Designing a minibinder against 3-dehydrosphinganine reductase

This site on 3-dehydrosphinganine reductase from Sphaeropleales poses a mixed chemical problem. An exposed strand edge offers backbone hydrogen bonds, a neighboring hydrophobic surface needs covering, and charges of both signs sit nearby. Our 87-residue minibinder approaches with a strand and a helix.

Target sequence: MAFANKHVLITGGSEGLGLALAKQLASQNARVSLVARTLSKLQAAELAVLASYPQQQQQQQQQQQQQNSNEQQGPQLVYYHSADVTKYKQVVDAVQAAEAALGPVDVLLCCAGMAELGYFHDCEPDMFARQMSLNYMGSLHAAKAVYDGMLGRNAGHIVFVASTLALMGLIGSSAYAPSKFAVRGLAECLRNELQGSKVCVSIAYPADINTPGYAKEALTKVR

Starting binder: MSLYALDPDGLLKDENGNHFGFLFETNNPGGNDLTEEDMKELIKELYEFVSEKADKMTEEEREEFIKEAFAFVILKIIEKVAKRKEK

Folding the sequences together gives this model.
């Protein structure tokens, strides 16, 4: 209802939290764009998201496909685009194509990310760079790609998915937590710059689901 | 600026009682923050969503369920923020 006919673009939408968001948005008749790197995961995610739409909507889509017409017969529900979010031009191209297919992006969900955990002495510098690039720069690229359009329309909502580890550092998180602190920093800056507009910025801080055993052990000892 | 903390009763815990809490921070440009009543309603909706499923899960199913619960919370907060903007 609140999301009916809204265009929601989700980076990292082919799996995990992003896919869970996409399926729930579909059940509320949103139009959903999935942006992720792996084409086979995107294709599987599209099918799962399409199956999550109300039955009447699914029947209309099936009837259009059975007619096998080259003519467009109604608005598309799901769009997917393979893109590496660490590459700004690929993100811009994905957003432009998604908007051509589904209309202006009303809500951006920045869910693309990764978590690689390990003691600091076990981590090679590339591990730190990869997480900063994917988690921080990937979110920045997506936000940058929709920002001018949302500001020009004076409407939109940018949601950054950080982590509770954007608020504290735990043992084993030295390559991960700083990237989420950086996402939080960006989100706070944009929120302050957008105060004179109707564009919203939100930061979600979910707890990490797969905390490694050594991190759990450290938390237990701190009790 | 308003910070919304969810899972106040610890409904999202692992087998050792460690808290999986969820925080959400938003800035409604219209100046209308989510009220205490909005937060109580959200906590009730989350409790109902979680309670129907949590007792029947394997650990692997629990991980997927927690992702669904996070998605549910995110979308509900966006919805409530959008309703506040209609004023």
């Amino acid at each position: 209802m609140a999301f009916a006919n809204k265009h929601v673009l989700i980076t990292g939408g082919s799996e995990g939290l992003g896919l869970a968001l996409a399926k729930q948005l579909a059940s509320q008749n949103a139009r959903v764009s999935l942006v992720a790197r792996t084409l086979s995961k995107l294709q599987a995610a599209e099918l799962a998201v399409l199956a999550s739409y109300p039955q009447q909507q699914q029947q209309q889509q099936q009837q259009q496909q059975q007619q096998n017409s080259n003519e467009q017969q109604g608005p598309q529900l799901v769009y997917y685009h393979s893109a590496d979010v660490t590459k700004y031009k690929q993100v811009v191209d994905a957003v432009q194509a998604a908007e051509a297919a589904l209309g202006p992006v009303d809500v951006l969900l920045c869910c693309a990310g990764m978590a690689e955990l390990g003691y600091f002495h076990d981590c090679e510098p590339d591990m730190f760079a990869r997480q900063m690039s994917l988690n921080y720069m990937g979110s920045l690229h997506a936000a940058k790609a929709v920002y001018d359009g949302m500001l020009g329309r004076n409407a939109g909502h940018i949601v950054f998915v950080a982590s509770t580890l954007a608020l504290m550092g735990l043992i084993g998180s030295s390559a991960y937590a700083p990237s989420k602190f950086a996402v939080r920093g960006l989100a706070e800056c944009l929120r302050n710059e957008l105060q004179g507009s109707k564009v919203c910025v939100s930061i979600a801080y979910p707890a990490d689901i797969n905390t490694p055993g050594y991190a759990k052990e450290a938390l237990t000892k701190v009790r | 600026m308003s910070l919304y903390a969810l899972d106040p009763d610890g409904l999202l815990k692992d087998e050792n009682g460690n808290h999986f809490g969820f925080l959400f921070e938003t800035n409604n440009p219209g100046g209308n923050d989510l009220t205490e009543e909005d937060m109580k309603e959200l906590i009730k909706e989350l409790y109902e969503f979680v309670s129907e499923k949590a007792d029947k899960m394997t650990e692997e199913e629990r991980e997927e369920f927690i992702k669904e619960a996070f998605a549910f919370v995110i979308l509900k907060i966006i919805e409530k923020v959008a309703k506040r903007k209609e004023k």

All structures and binding effects here come from computation, and none has been measured. Each trial mutates the best binder so far, called the template.

Trial 1. Looking at P29E, E63I, F70Y and K85W, the predicted binding verdict is neutral. On the binder's helix, Y70 adds a hydrogen bond to the backbone of target A207, while W85 gives one up at target K198. E29 loses proline's loop packing, and binder E25 loses its salt bridge to target R191. Gains and losses may cancel, and the template stays.

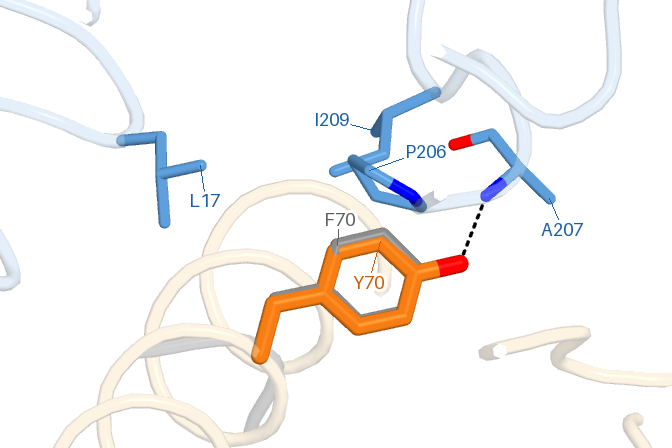
F70Y near target P206, A207 and I209, with the old side chain gray, the new one orange and target residues blue. Each close-up shows one of several predicted models, with close polar atoms joined by dashes; the description keeps to bonds found in a majority of the models.

Trial 2. If the binder takes on A71V and F72M, its engagement with the target will likely be impaired. In the template's helix, A71 nestles against target A20 and L21, and F72 hydrogen-bonds to target Q24 through its backbone. Valine might crowd the alanine's spot, but the mutant cannot be placed reliably, so that is a guess. Neither mutation is kept.

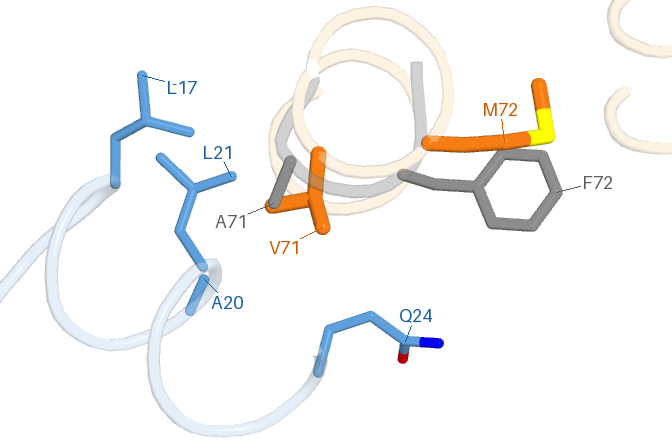
A71V and F72M beside target A20, L21 and Q24.

Trial 3. For F22L and K67H, predicted binding is steady. The smaller strand residue L22 holds target P206 but lets go of A204. On the helix, H67 keeps lysine's contact with target G16 and adds L17. This looks like an even trade, and the template is unchanged.

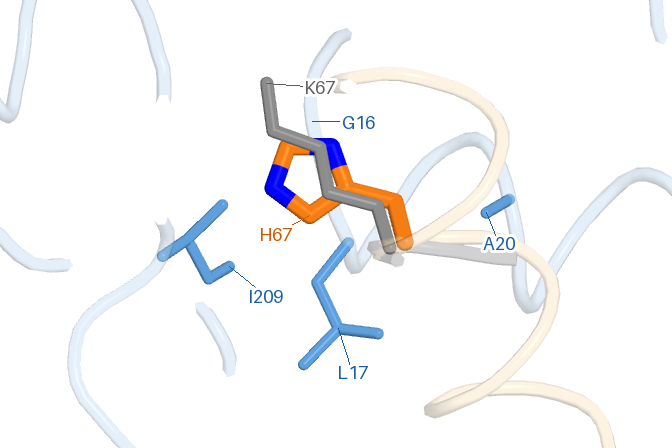
K67H beside target G16, L17 and A20.

Trial 4. With S2K, Y4L, G21F and F22M, the computed verdict is favorable. Loop residue 21 keeps its backbone hydrogen bond to target A207 and now lays a ring against T164 and A207. M22 retains target P206, while positions 2 and 4 make no lasting contact before or after. Filling the space beside a glycine is a plausible explanation, though no mutation is isolated. All four enter the template.

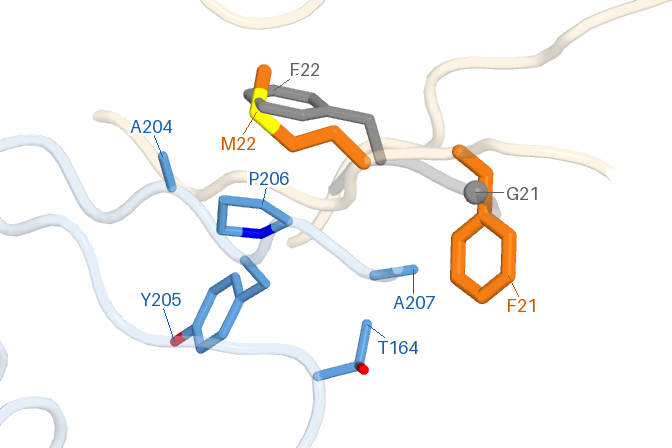
G21F and F22M with target T164, P206 and A207.

Trial 5. Should the binder adopt E25G, its engagement is expected to suffer. This strand glutamate forms a salt bridge with target R191, hydrogen-bonds to Y205 and pairs with the backbone of I203. Glycine loses these interactions, and the binder shifts. They apparently outweigh any repulsion from target E188, and glycine's flexibility may also loosen the strand. E25 stays.

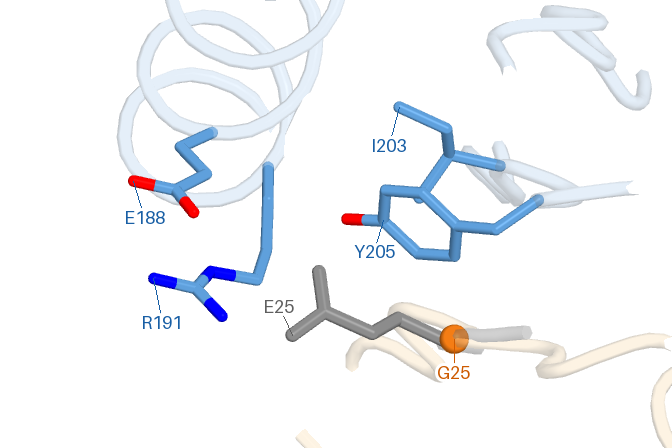
E25G among target E188, R191, I203 and Y205.

Trial 6. For F21H and V81F, modelled binding is lower. H21 preserves the backbone bond to target A207 but loses the ring's packing there and at T164. On the helix, F81 loses valine's contacts with target H157 and C200. A more polar ring or an oversized helix residue could be responsible, and both are dropped.

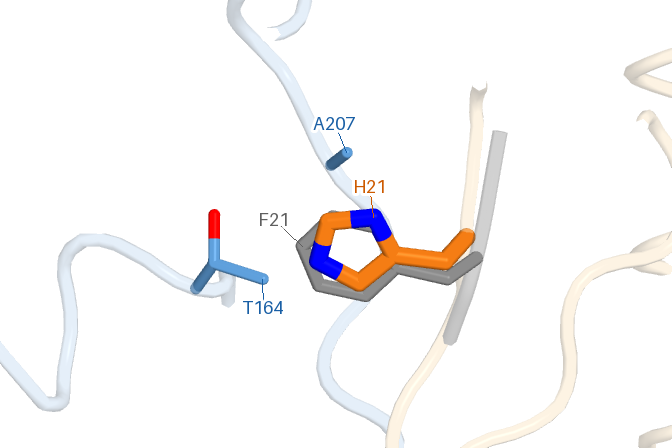
F21H next to target T164 and A207.

Trial 7. Looking at F24I and E25R, the predicted verdict is unfavorable. I24 settles against target A204, which phenylalanine only grazed. R25 keeps the backbone pairing with target I203 but replaces the salt bridge to R191 with a meeting of positive charges. Given the E25G result, losing glutamate is the likelier cause. The template stands.

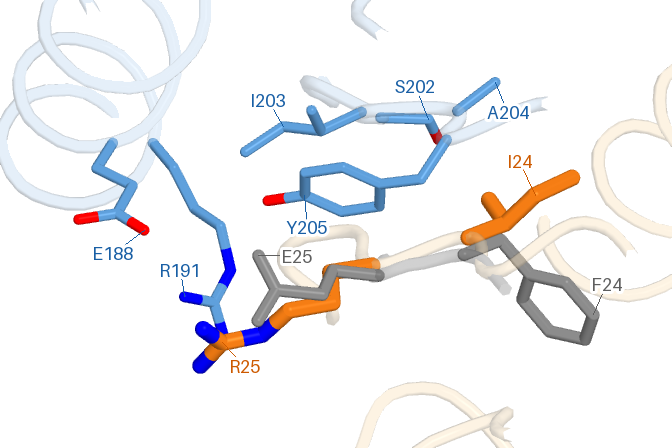
F24I and E25R with target E188, R191, I203 and A204.

Trial 8. If the binder takes on P29V and E63R, its engagement will likely be preserved. V29 gives up the loop proline's packing on target S197 and K198. On the helix, R63 just brushes target I209, where glutamate had no stable contact. As in trial 1, the proline's packing seems dispensable. Neither mutation carries forward.

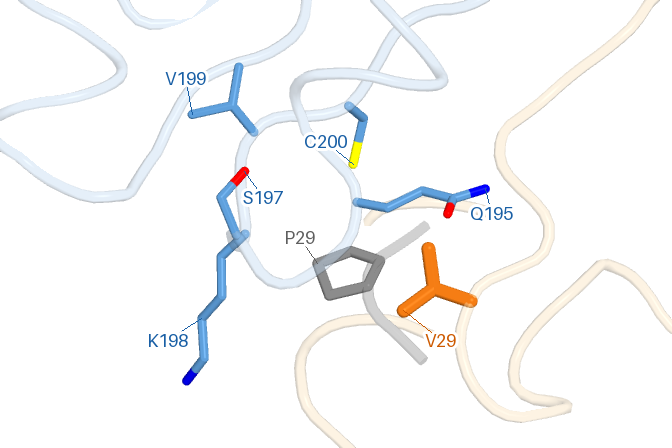
P29V beside target S197 and K198.

Trial 9. For D14N and F24N, computed binding holds steady. Neither asparagine has a lasting target contact, and the old residues had little or none. The binder shifts, however, and its F20 takes over from F21 in bonding to the backbone of target A207. The new arrangement offers no clear advantage, so the template remains.

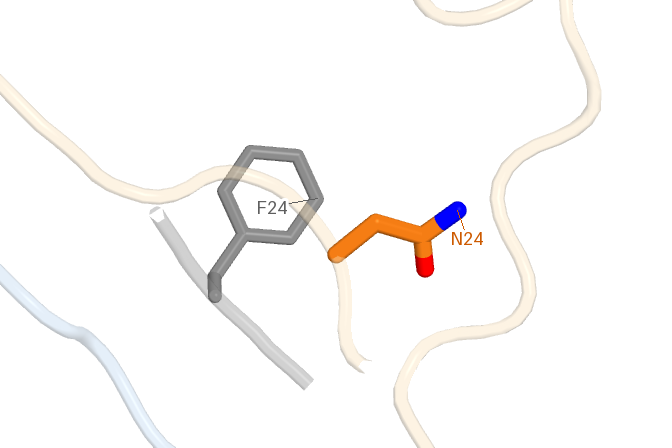
F24N, with the old binder laid onto the new pose and no target residue close enough to draw.

Trial 10. With L23R and V81W, the modelled verdict is unfavorable. Strand residue R23 keeps leucine's backbone pairing and packing with target Y205, though it brings a charge to that surface. W81, like F81 earlier, loses target H157 and C200. The repeat suggests that large rings fit poorly here, although neither is tested alone. Both mutations are discarded.

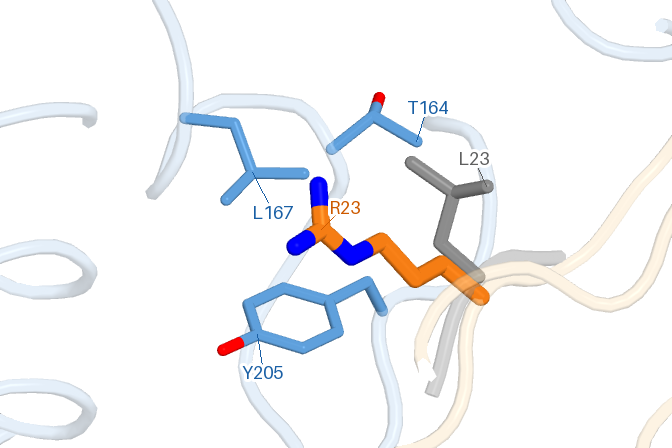
L23R near target T164, L167 and Y205.

Trial 11. Give the binder L23M, and its engagement is expected to be preserved. Methionine packs against target Y205 and pairs with its backbone just as leucine does. Either hydrophobic chain seems adequate, and the template keeps leucine.

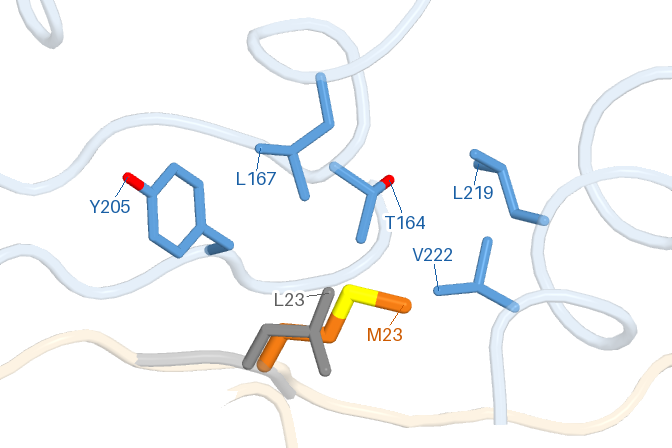
L23M with target L167, Y205 and L219.

Trial 12. For L6Y, predicted binding is higher. Neither residue at this loop position makes a persistent target contact, and the only addition is binder P29 resting against target C200. The contacts do not really explain the gain. Y6 joins the template.

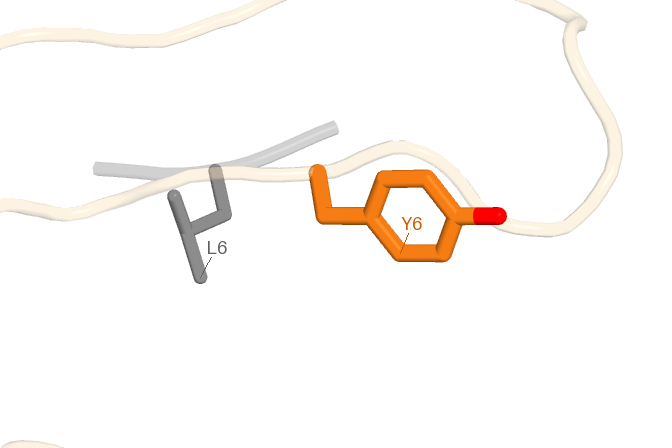
L6Y, with no target residue close enough to draw.

Trial 13. Looking at N27G and E63Q, the computed verdict is favorable. Loop residue G27 surrenders asparagine's packing on target R191 and its backbone bond to V201, while position 63 stays out of contact. Elsewhere, binder K2 now lies against target L167 and Y205, despite the like charge of R184. A more flexible loop may let the binder settle differently, but the cause is uncertain. Both mutations are kept.

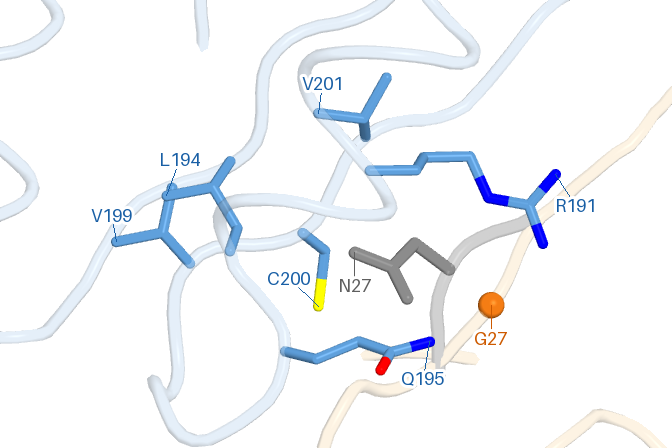
N27G beside target R191, Q195 and V201.

Trial 14. If the binder takes on A5R and L12Y, its engagement will likely be severely impaired. Neither strand position 5 nor loop position 12 holds the target before or after, but binder K2 loses target L167 and Y205. The larger side chains might disturb the binder's own fold, since the contacts hardly account for such a drop. The template stays.

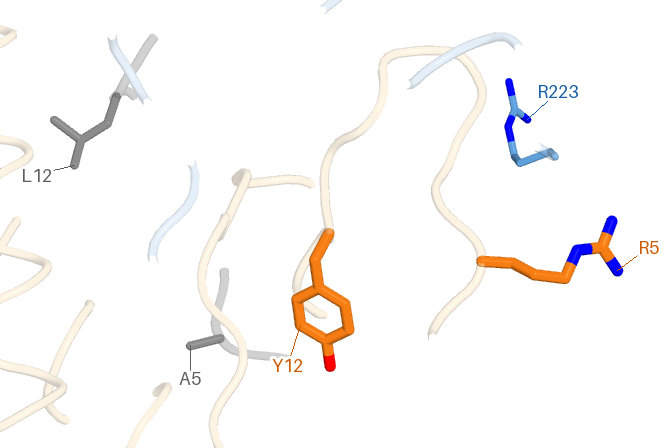
A5R and L12Y with target R223, the old binder laid onto the new pose.

Trial 15. For I78V, modelled binding is lower. On the helix, isoleucine reaches target F3, H157 and V159, whereas the shorter valine misses V159. Binder K2 also loses its contacts. Removing a single carbon probably leaves this hydrophobic patch underfilled, so I78 remains.

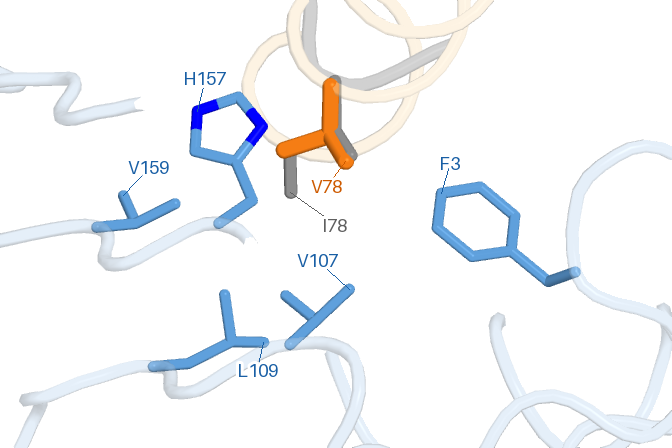
I78V against target F3, H157 and V159.

Trial 16. With H19E and K44E, the predicted verdict is favorable. Loop residue E19 forms a salt bridge with target K216, where histidine had no stable partner. Nearby, binder N16, N18 and L4 engage target N210, T211 and T220, respectively. Position 44, on the binder's other helix, stays away from the target. The charge pair plausibly anchors the loop, though it is not tested alone. Both mutations enter the template.

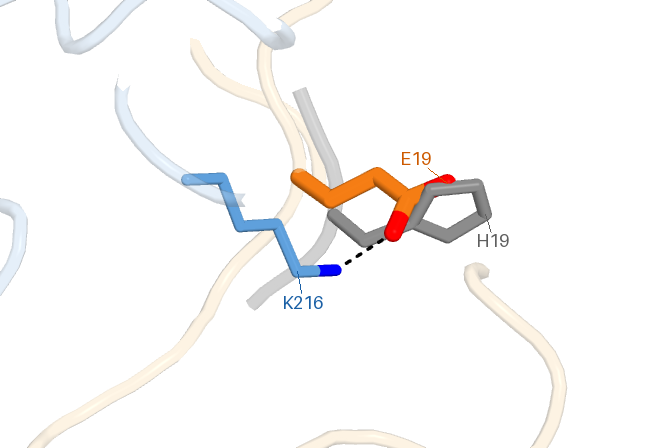
H19E with target K216.

Trial 17. Should the binder adopt L23M, F70A, F72W and V81I, its engagement is expected to fall sharply. A70 loses the ring's packing across target P206, A207 and D208. M23 trades target L219 for L167, W72 keeps the backbone bond to target Q24, and I81 loses target C200. Binder K2 also disengages. Since L23M alone was neutral on an earlier template, the missing ring is a leading suspect, but the blame cannot be separated. None is kept.

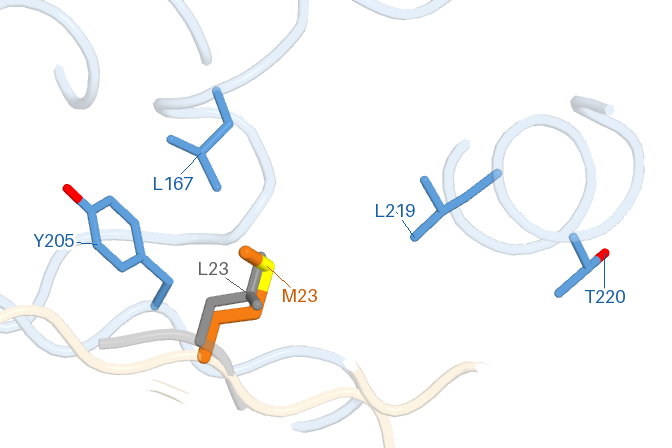
L23M among target L167, Y205 and L219.

Trial 18. For A5R and K85F, computed binding is lower. At the helix's far end, F85 still packs on target K198 and C200 but cannot make lysine's hydrogen bond to the K198 backbone. R5 only skims target T220, and binder K2 loses its contacts again. Trial 1 tolerated a ring at position 85, while both A5R variants fare worse, so suspicion leans toward the arginine. Both mutations are dropped.

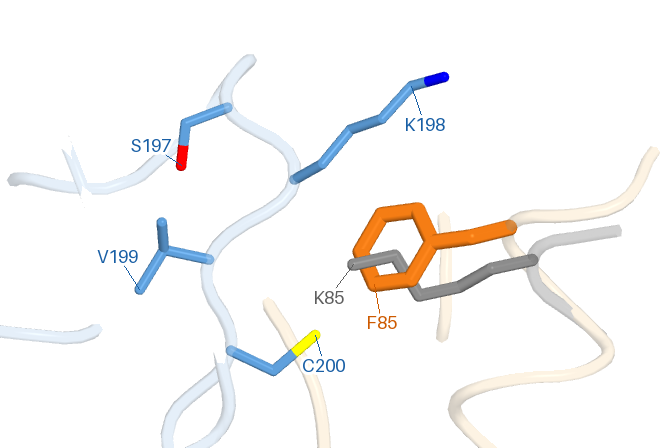
K85F beside target S197, K198 and C200.

The best design is the template from trial 16, carrying S2K, Y4L, L6Y, H19E, G21F, F22M, N27G, K44E and E63Q. It is predicted to bind far better than the starting binder, with a confidently modelled interface.

Final binder: MKLLAYDPDGLLKDENGNEFFMLFETGNPGGNDLTEEDMKELIEELYEFVSEKADKMTEEERQEFIKEAFAFVILKIIEKVAKRKEK

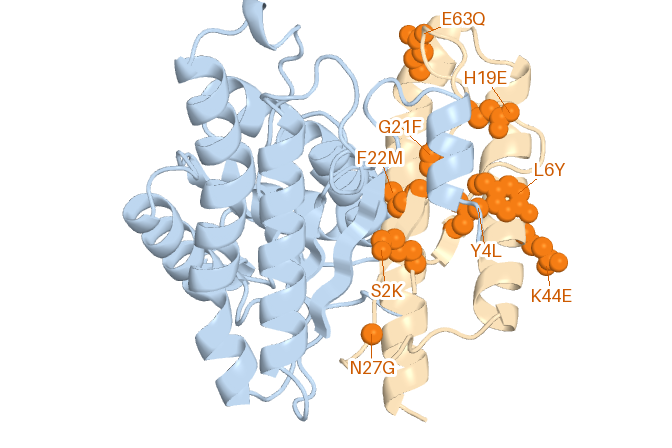
The final complex, with the target pale blue, the binder pale orange and side chains that differ from the start as orange spheres.

The predictions favor a binder whose positions 21, 23 and 25 pair with the backbone of target A207, Y205 and I203. They favor phenylalanine at 21, a medium hydrophobic residue at 22, leucine or methionine at 23, and glutamate at 25 facing target R191. Another glutamate at 19 appears to suit target K216. Tyrosine at 6 helps in the models for unclear reasons.

On the binder's helix, the favored pattern is an aromatic ring at 70 over target P206, alanine at 71, isoleucine at 78 reaching target V159, and valine at 81. I74 and L75 also cover the hydrophobic surface, though neither is varied. The clearest things to avoid are glycine at 25 and a shorter chain at 78. Evidence from combined mutations also argues against arginine at 5 or 25, alanine at 70, and large rings at 81.